Student: The target is the alpha-L-rhamnosidase C-terminal domain-containing protein from Companilactobacillus kimchii: MVENIGGLSPIDPGYRKFKVVIPNDSRFSSSKLNYQSSNGLIKVNWKRVADKLMVQIHVPFNTTAQLIIKRKIKELGSGDYEFNV

The starting nanobody, numbered sequentially rather than by an antibody scheme, is: QVQLVESGGGLVQAGGSLRLSCAASGRGFSDYGFGWFRQAQGKEREFVATIGILGRKLYYTNSVKGRFTISRDDATNTVYLQMNSLKPEDTAIYYCAAYTASGIVRVSDPRLYDYWGQGTQVTVSS

Tutor: All structures and binding outcomes here are computed predictions, not measurements.

Student: Do Tyr59Asn and Gly103Glu together make this binder stickier to the target?

Tutor: No, it is predicted to be far less sticky, so the starting design stays our baseline. The binder's Tyr59, in CDR2, lies against target Asp80 and Glu82 and hydrogen-bonds to the latter, while Gly103, in CDR3, grazes target Glu82 and Phe83. The variant has no reliable pose. Losing the ring or adding negative charge near Glu82 could be responsible.

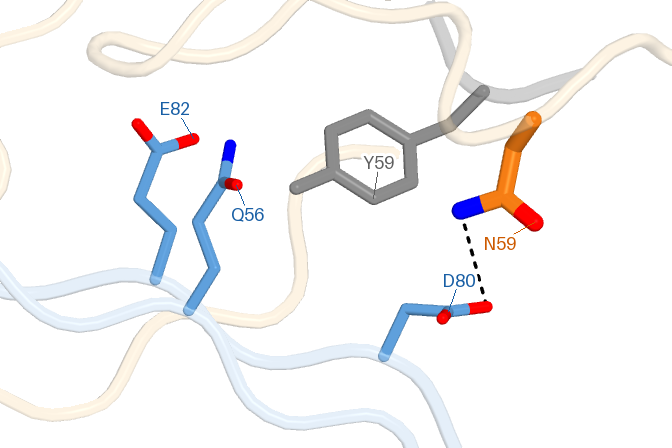
Tyr59Asn beside target Gln56, Asp80 and Glu82, with the old side chain gray, the new one orange and target residues blue. Here and below, any dashes link polar atoms that lie close in one sampled model; some don't hold up in repeat predictions, and the text doesn't count them.

Student: Will the target be bound less tightly after Tyr59Val with Val107Pro?

Tutor: Yes, far less tightly in the prediction, with no dependable placement. The tyrosine ring goes again, and the binder's Val107 normally shares a backbone hydrogen bond with target Asp80. Proline lacks the amide hydrogen for such pairing, so either mutation could be at fault.

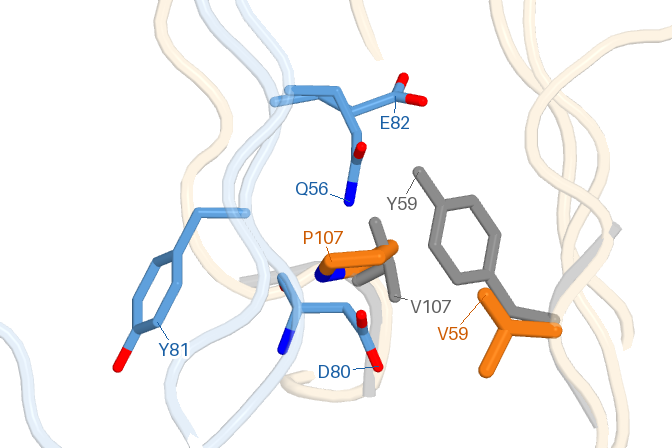
Tyr59Val and Val107Pro overlaid on the earlier pose, near target Asp80, Tyr81 and Glu82.

Student: Say what Ile53His does to the interaction with the target.

Tutor: It greatly loosens the predicted interaction. The binder's Ile53, in CDR2, rests on target Met54 and makes a backbone hydrogen bond to Glu82. With histidine the pose is uncertain, perhaps because a polar ring suits the greasy methionine poorly.

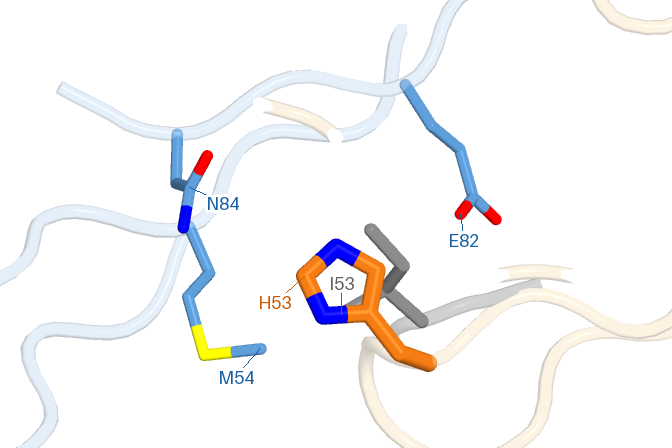
Ile53His with target Met54, Glu82 and Asn84.

Student: How should Tyr99Phe be ranked against the baseline in binding the target?

Tutor: About level, as computed, so it is not kept. This CDR3 residue loses its hydroxyl and its hydrogen bond to target Glu82, but the ring still leans on that glutamate. The bond appears dispensable.

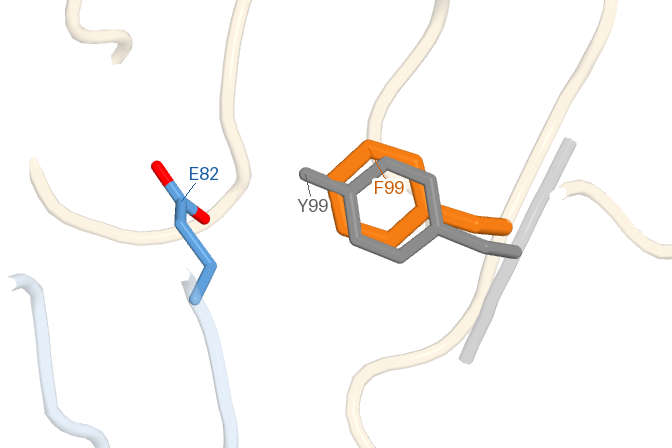
Tyr99Phe next to target Glu82.

Student: Does Gly103Thr weaken the interaction between binder and target?

Tutor: No, the modelled interaction tightens, and this becomes the baseline. Threonine only brushes target Glu82 and Phe83, as glycine does, so the contacts don't explain the gain. It might stiffen CDR3.

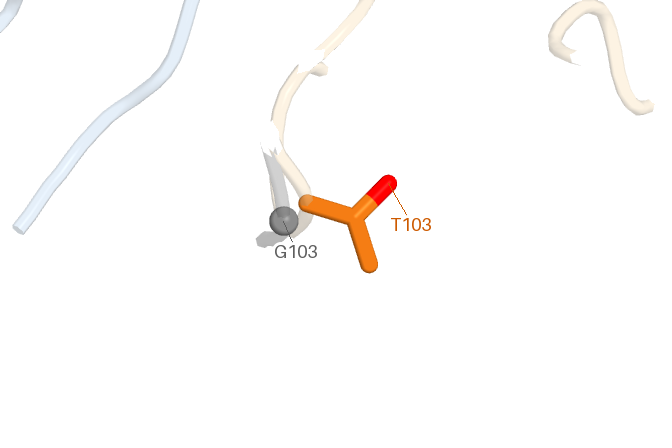
Gly103Thr, with no target residue near enough to draw.

Student: Does Ile53Leu make the binder stickier?

Tutor: No, it is predicted to be about equally sticky, and Ile53 stays. Leucine keeps both the contact with target Met54 and the backbone bond to Glu82. Set beside histidine, this suggests that aliphatic character matters more than where the side chain branches.

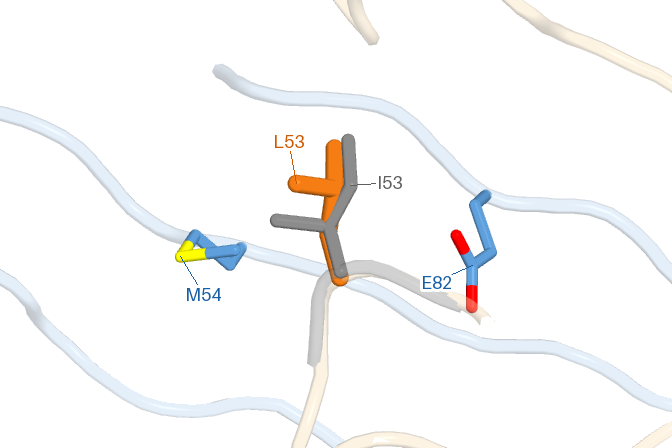
Ile53Leu beside target Met54 and Glu82.

Student: Will the target be bound less tightly after Gly52Ser?

Tutor: Yes, binding is expected to be much weaker. Glycine skims target Glu82, and serine adds only a faint touch on Gln56. Nearby, binder Leu54 leaves target Asn45, Lys47 and Val55, and binder Arg56 approaches the similarly positive Lys47. A new backbone bond from binder Thr100 to target Asn84 and contact between binder Ile104 and target Leu67 don't compensate. CDR2 may need glycine here to hold its shape.

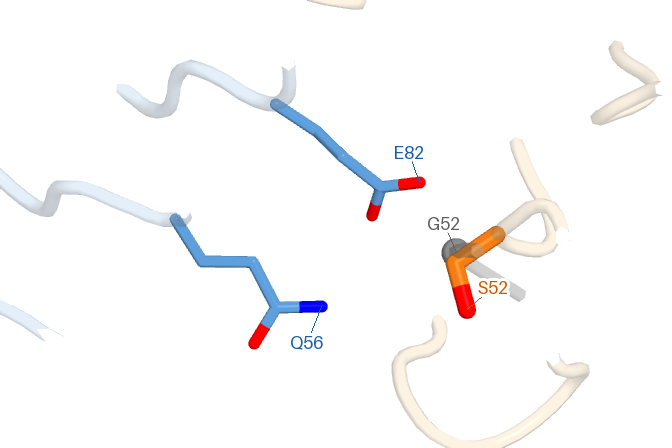
Gly52Ser near target Gln56 and Glu82.

Student: Say what Thr100Asn plus Val105Met does to the interaction.

Tutor: The pair loosens it, by prediction. Binder position 100 goes from grazing target Asn84 to making a backbone hydrogen bond with it. However, Met105 loses valine's backbone pairing with target Glu82 and only skims that strand. Binder Leu54, Tyr99 and Ile104 also lose packing against target Val55, Glu82 and Tyr81, respectively. Disturbed strand pairing is a plausible cause, though this step isolates neither mutation.

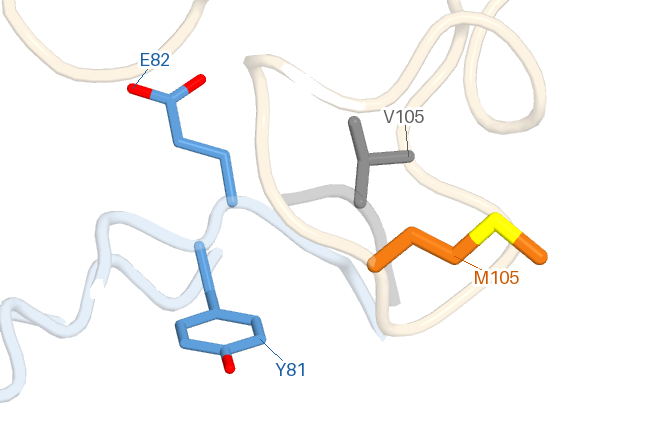
Val105Met with target Tyr81 and Glu82.

Student: How should Leu54Ile rank against the baseline?

Tutor: Roughly level in predicted binding, so it is not adopted. The binder's leucine covers target Asn45, Trp46, Lys47, Met54 and Val55. Isoleucine keeps Met54 and Val55 and trades the rest for Gln56 and Glu82, apparently an even exchange.

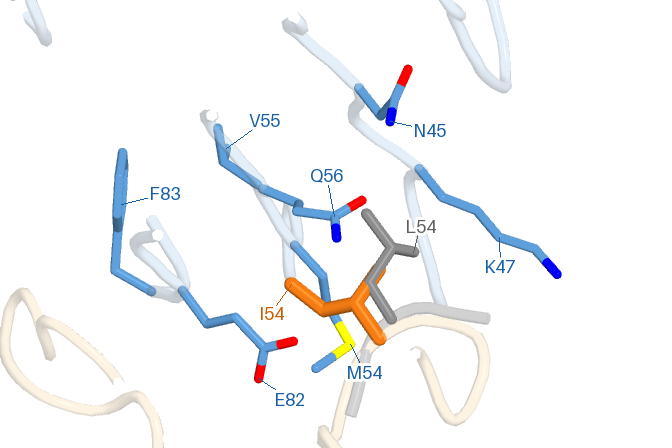
Leu54Ile among target Asn45, Lys47, Met54, Val55, Gln56 and Glu82.

Student: Does Ser102Arg weaken the interaction?

Tutor: Yes, it weakens the computed interaction. Serine and arginine alike scarcely reach target Asn84 from this CDR3 position, so the contacts leave the loss unexplained.

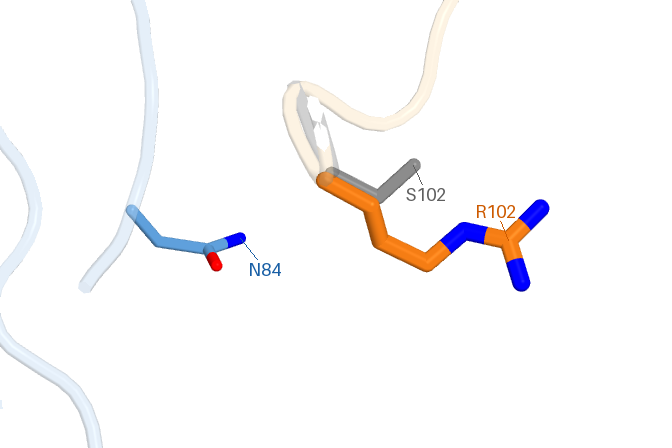
Ser102Arg near target Asn84.

Student: Does Arg106Thr make the binder stickier?

Tutor: No, far less sticky in the prediction, with no trustworthy pose. The binder's Arg106 lies along target Tyr81 and hydrogen-bonds to the backbone of Ser78, in a loop. Threonine is probably too short to do both.

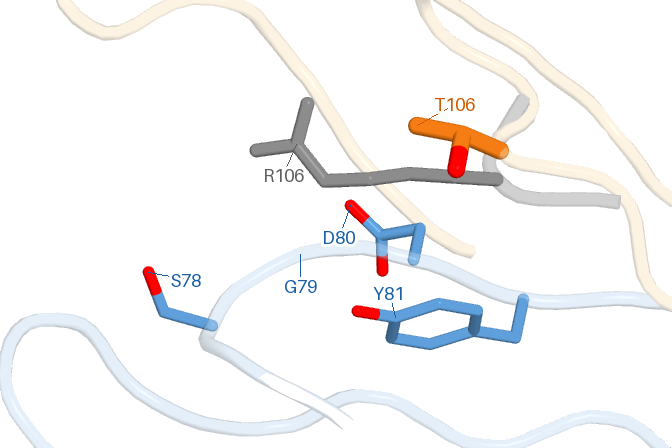
Arg106Thr with target Ser78, Gly79, Asp80 and Tyr81.

Student: Will the target be bound less tightly after Leu54Asn and Tyr59Arg?

Tutor: Yes, predicted binding falls sharply, and the binder cannot be placed with confidence. Asparagine puts a polar group where leucine covers the patch around target Met54, while arginine removes the ring lying against Asp80 and Glu82. A charge complementary to those acids does not save the pair, but the blame cannot be divided.

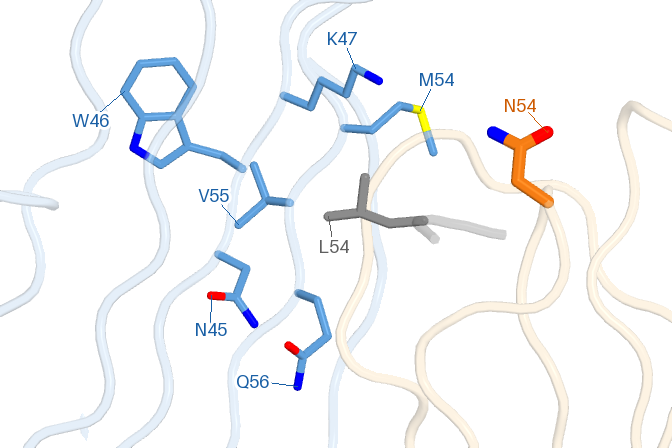
Leu54Asn overlaid on the earlier pose, near target Asn45, Trp46, Lys47 and Met54.

Student: Say what Arg106Phe does to the interaction.

Tutor: It loosens the modelled interaction severely, leaving the pose unresolved. Phenylalanine could in principle stack on target Tyr81, but its side chain cannot hydrogen-bond to Ser78. Together with threonine, it suggests that this position needs both reach and a hydrogen-bond donor.

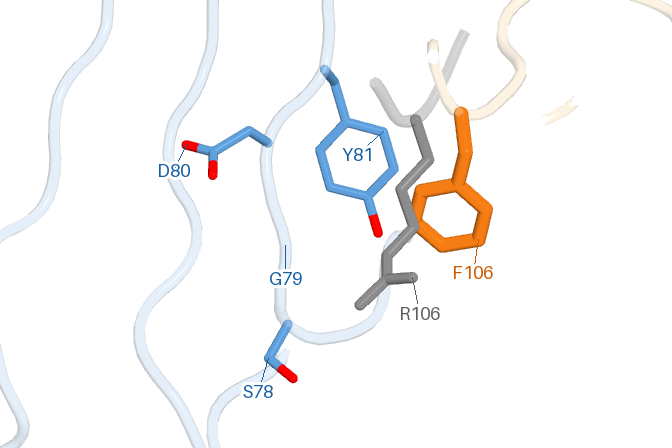
Arg106Phe beside target Ser78, Gly79, Asp80 and Tyr81.

Student: How should Ile104Ser rank against the baseline?

Tutor: Far below it in predicted binding, without a credible pose. The binder's Ile104 nestles against target Lys74, Tyr81 and Phe83. Small, polar serine presumably cannot cover those rings and the lysine's hydrocarbon stem.

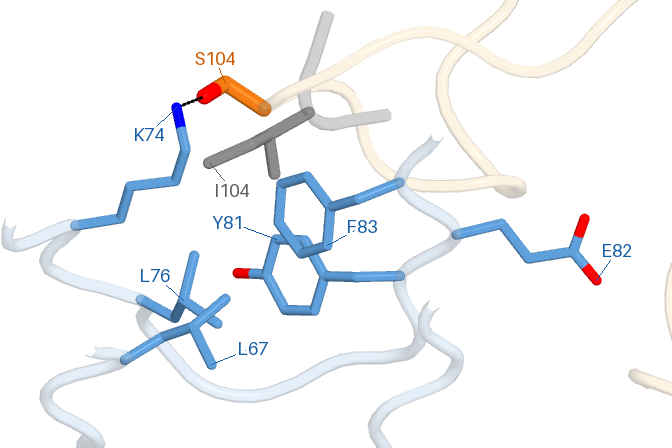
Ile104Ser among target Leu67, Lys74, Leu76, Tyr81 and Phe83.

Student: Does Ile104Met weaken the interaction?

Tutor: Yes, it is predicted to weaken it greatly, again with no clear placement. Methionine is hydrophobic, so greasiness alone seems insufficient. Isoleucine's compact, branched shape may fit against target Tyr81 and Phe83 better than a longer, flexible chain.

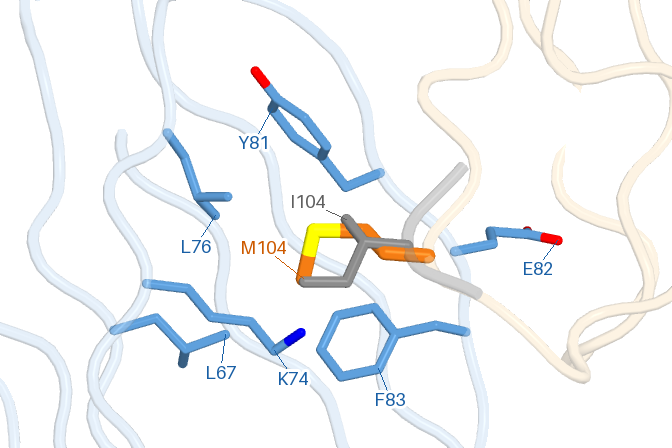
Ile104Met among target Leu67, Lys74, Leu76, Tyr81 and Phe83.

Student: Does Gly55Glu make the binder stickier?

Tutor: Yes, it is predicted to be stickier, and the mutation joins Gly103Thr in the baseline. This CDR2 glycine has no steady target contact, whereas glutamate forms salt bridges with target Lys32 and Lys47. Binder Leu54 gains a backbone bond to target Glu82 but leaves Val55, and binder Tyr59 loses its hold on Glu82. The charge pairing probably outweighs those losses.

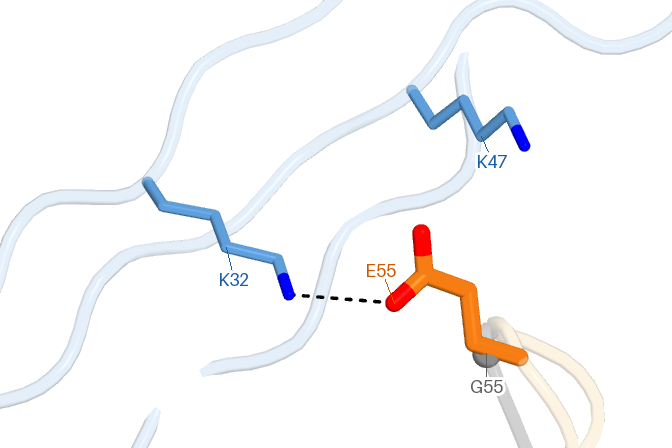
Gly55Glu with target Lys32 and Lys47.

Student: Will the target be bound less tightly after Leu54Phe with Val107Ile?

Tutor: No, more tightly, as modelled, and both enter the baseline. Binder Phe54 keeps target Asn45, Met54, Gln56 and the backbone bond to Glu82, exchanging Lys47 for Trp46. Binder Ile107 retains its packing and backbone pairing with target Asp80 and also reaches Glu82. Binder Tyr59 regains its Glu82 contacts, while Ala101 loses a backbone bond to target Asn84. The larger side chains may fill the interface better, but neither earns the credit alone.

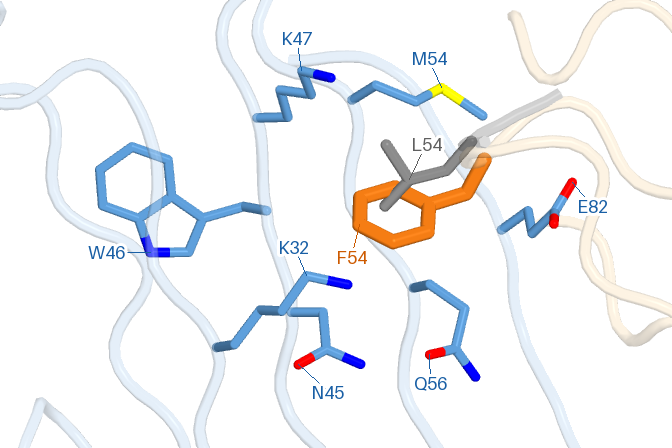
Leu54Phe among target Asn45, Trp46, Lys47, Met54 and Gln56.

Student: Say what Phe54Tyr does to the interaction.

Tutor: Nothing notable; the predicted interaction holds, and Phe54 stays. Tyrosine meets the same target residues, Asn45, Trp46, Met54 and Gln56, and keeps the backbone bond to Glu82. Its hydroxyl appears to add little.

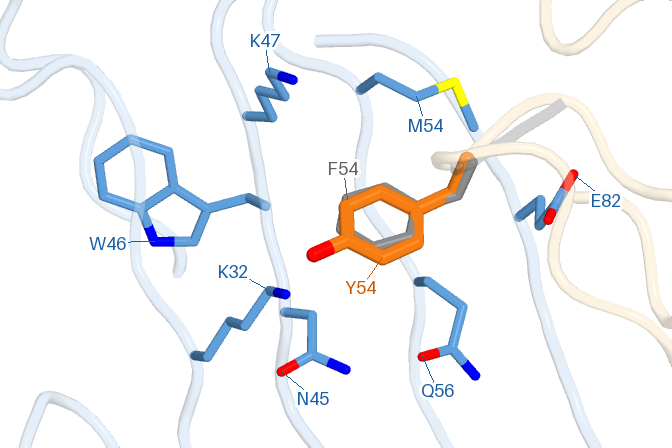
Phe54Tyr among target Asn45, Trp46, Met54, Gln56 and Glu82.

Student: Which design is best overall?

Tutor: The one carrying Leu54Phe, Gly55Glu, Gly103Thr and Val107Ile. It has a confidently modelled interface and is predicted to bind far better than the start: QVQLVESGGGLVQAGGSLRLSCAASGRGFSDYGFGWFRQAQGKEREFVATIGIFERKLYYTNSVKGRFTISRDDATNTVYLQMNSLKPEDTAIYYCAAYTASTIVRISDPRLYDYWGQGTQVTVSS

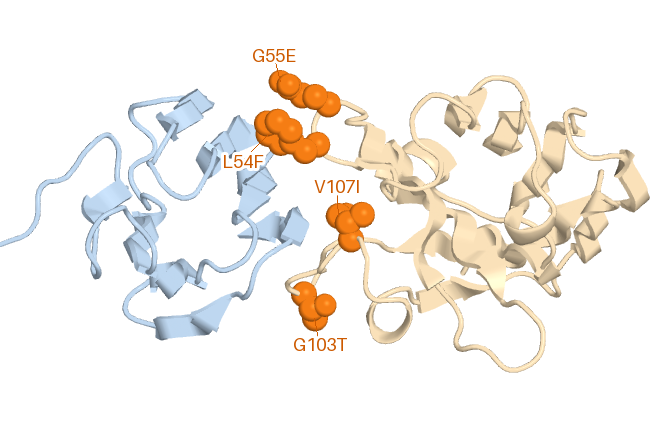
The whole final complex, target pale blue and binder pale orange, with side chains that differ from the start as orange spheres.

Student: What does this target want from a binder?

Tutor: The predictions favor a CDR3 that pairs with the target's strand, backbone to backbone, through binder Ala101, Val105 and Ile107 against target Asn84, Glu82 and Asp80. Alongside, they favor isoleucine at 104 against target Lys74 and Phe83, arginine at 106 reaching Ser78 and Tyr81, and threonine over glycine at 103. Binder position 99 accepts tyrosine or phenylalanine.

In CDR2, they favor glycine at 52, an aliphatic residue at 53 and a largely hydrophobic one at 54 over target Met54. They also favor glutamate at 55, which pairs with target Lys32 in the final design. Binder Tyr59 seems worth keeping against target Asp80 and Glu82, although no step changes it alone.

They disfavor serine at binder position 52, histidine at 53, arginine at 102, serine or methionine at 104, and threonine or phenylalanine at 106. Methionine at 105 and proline at 107 appear only in paired mutations, but both put the strand pairing at risk.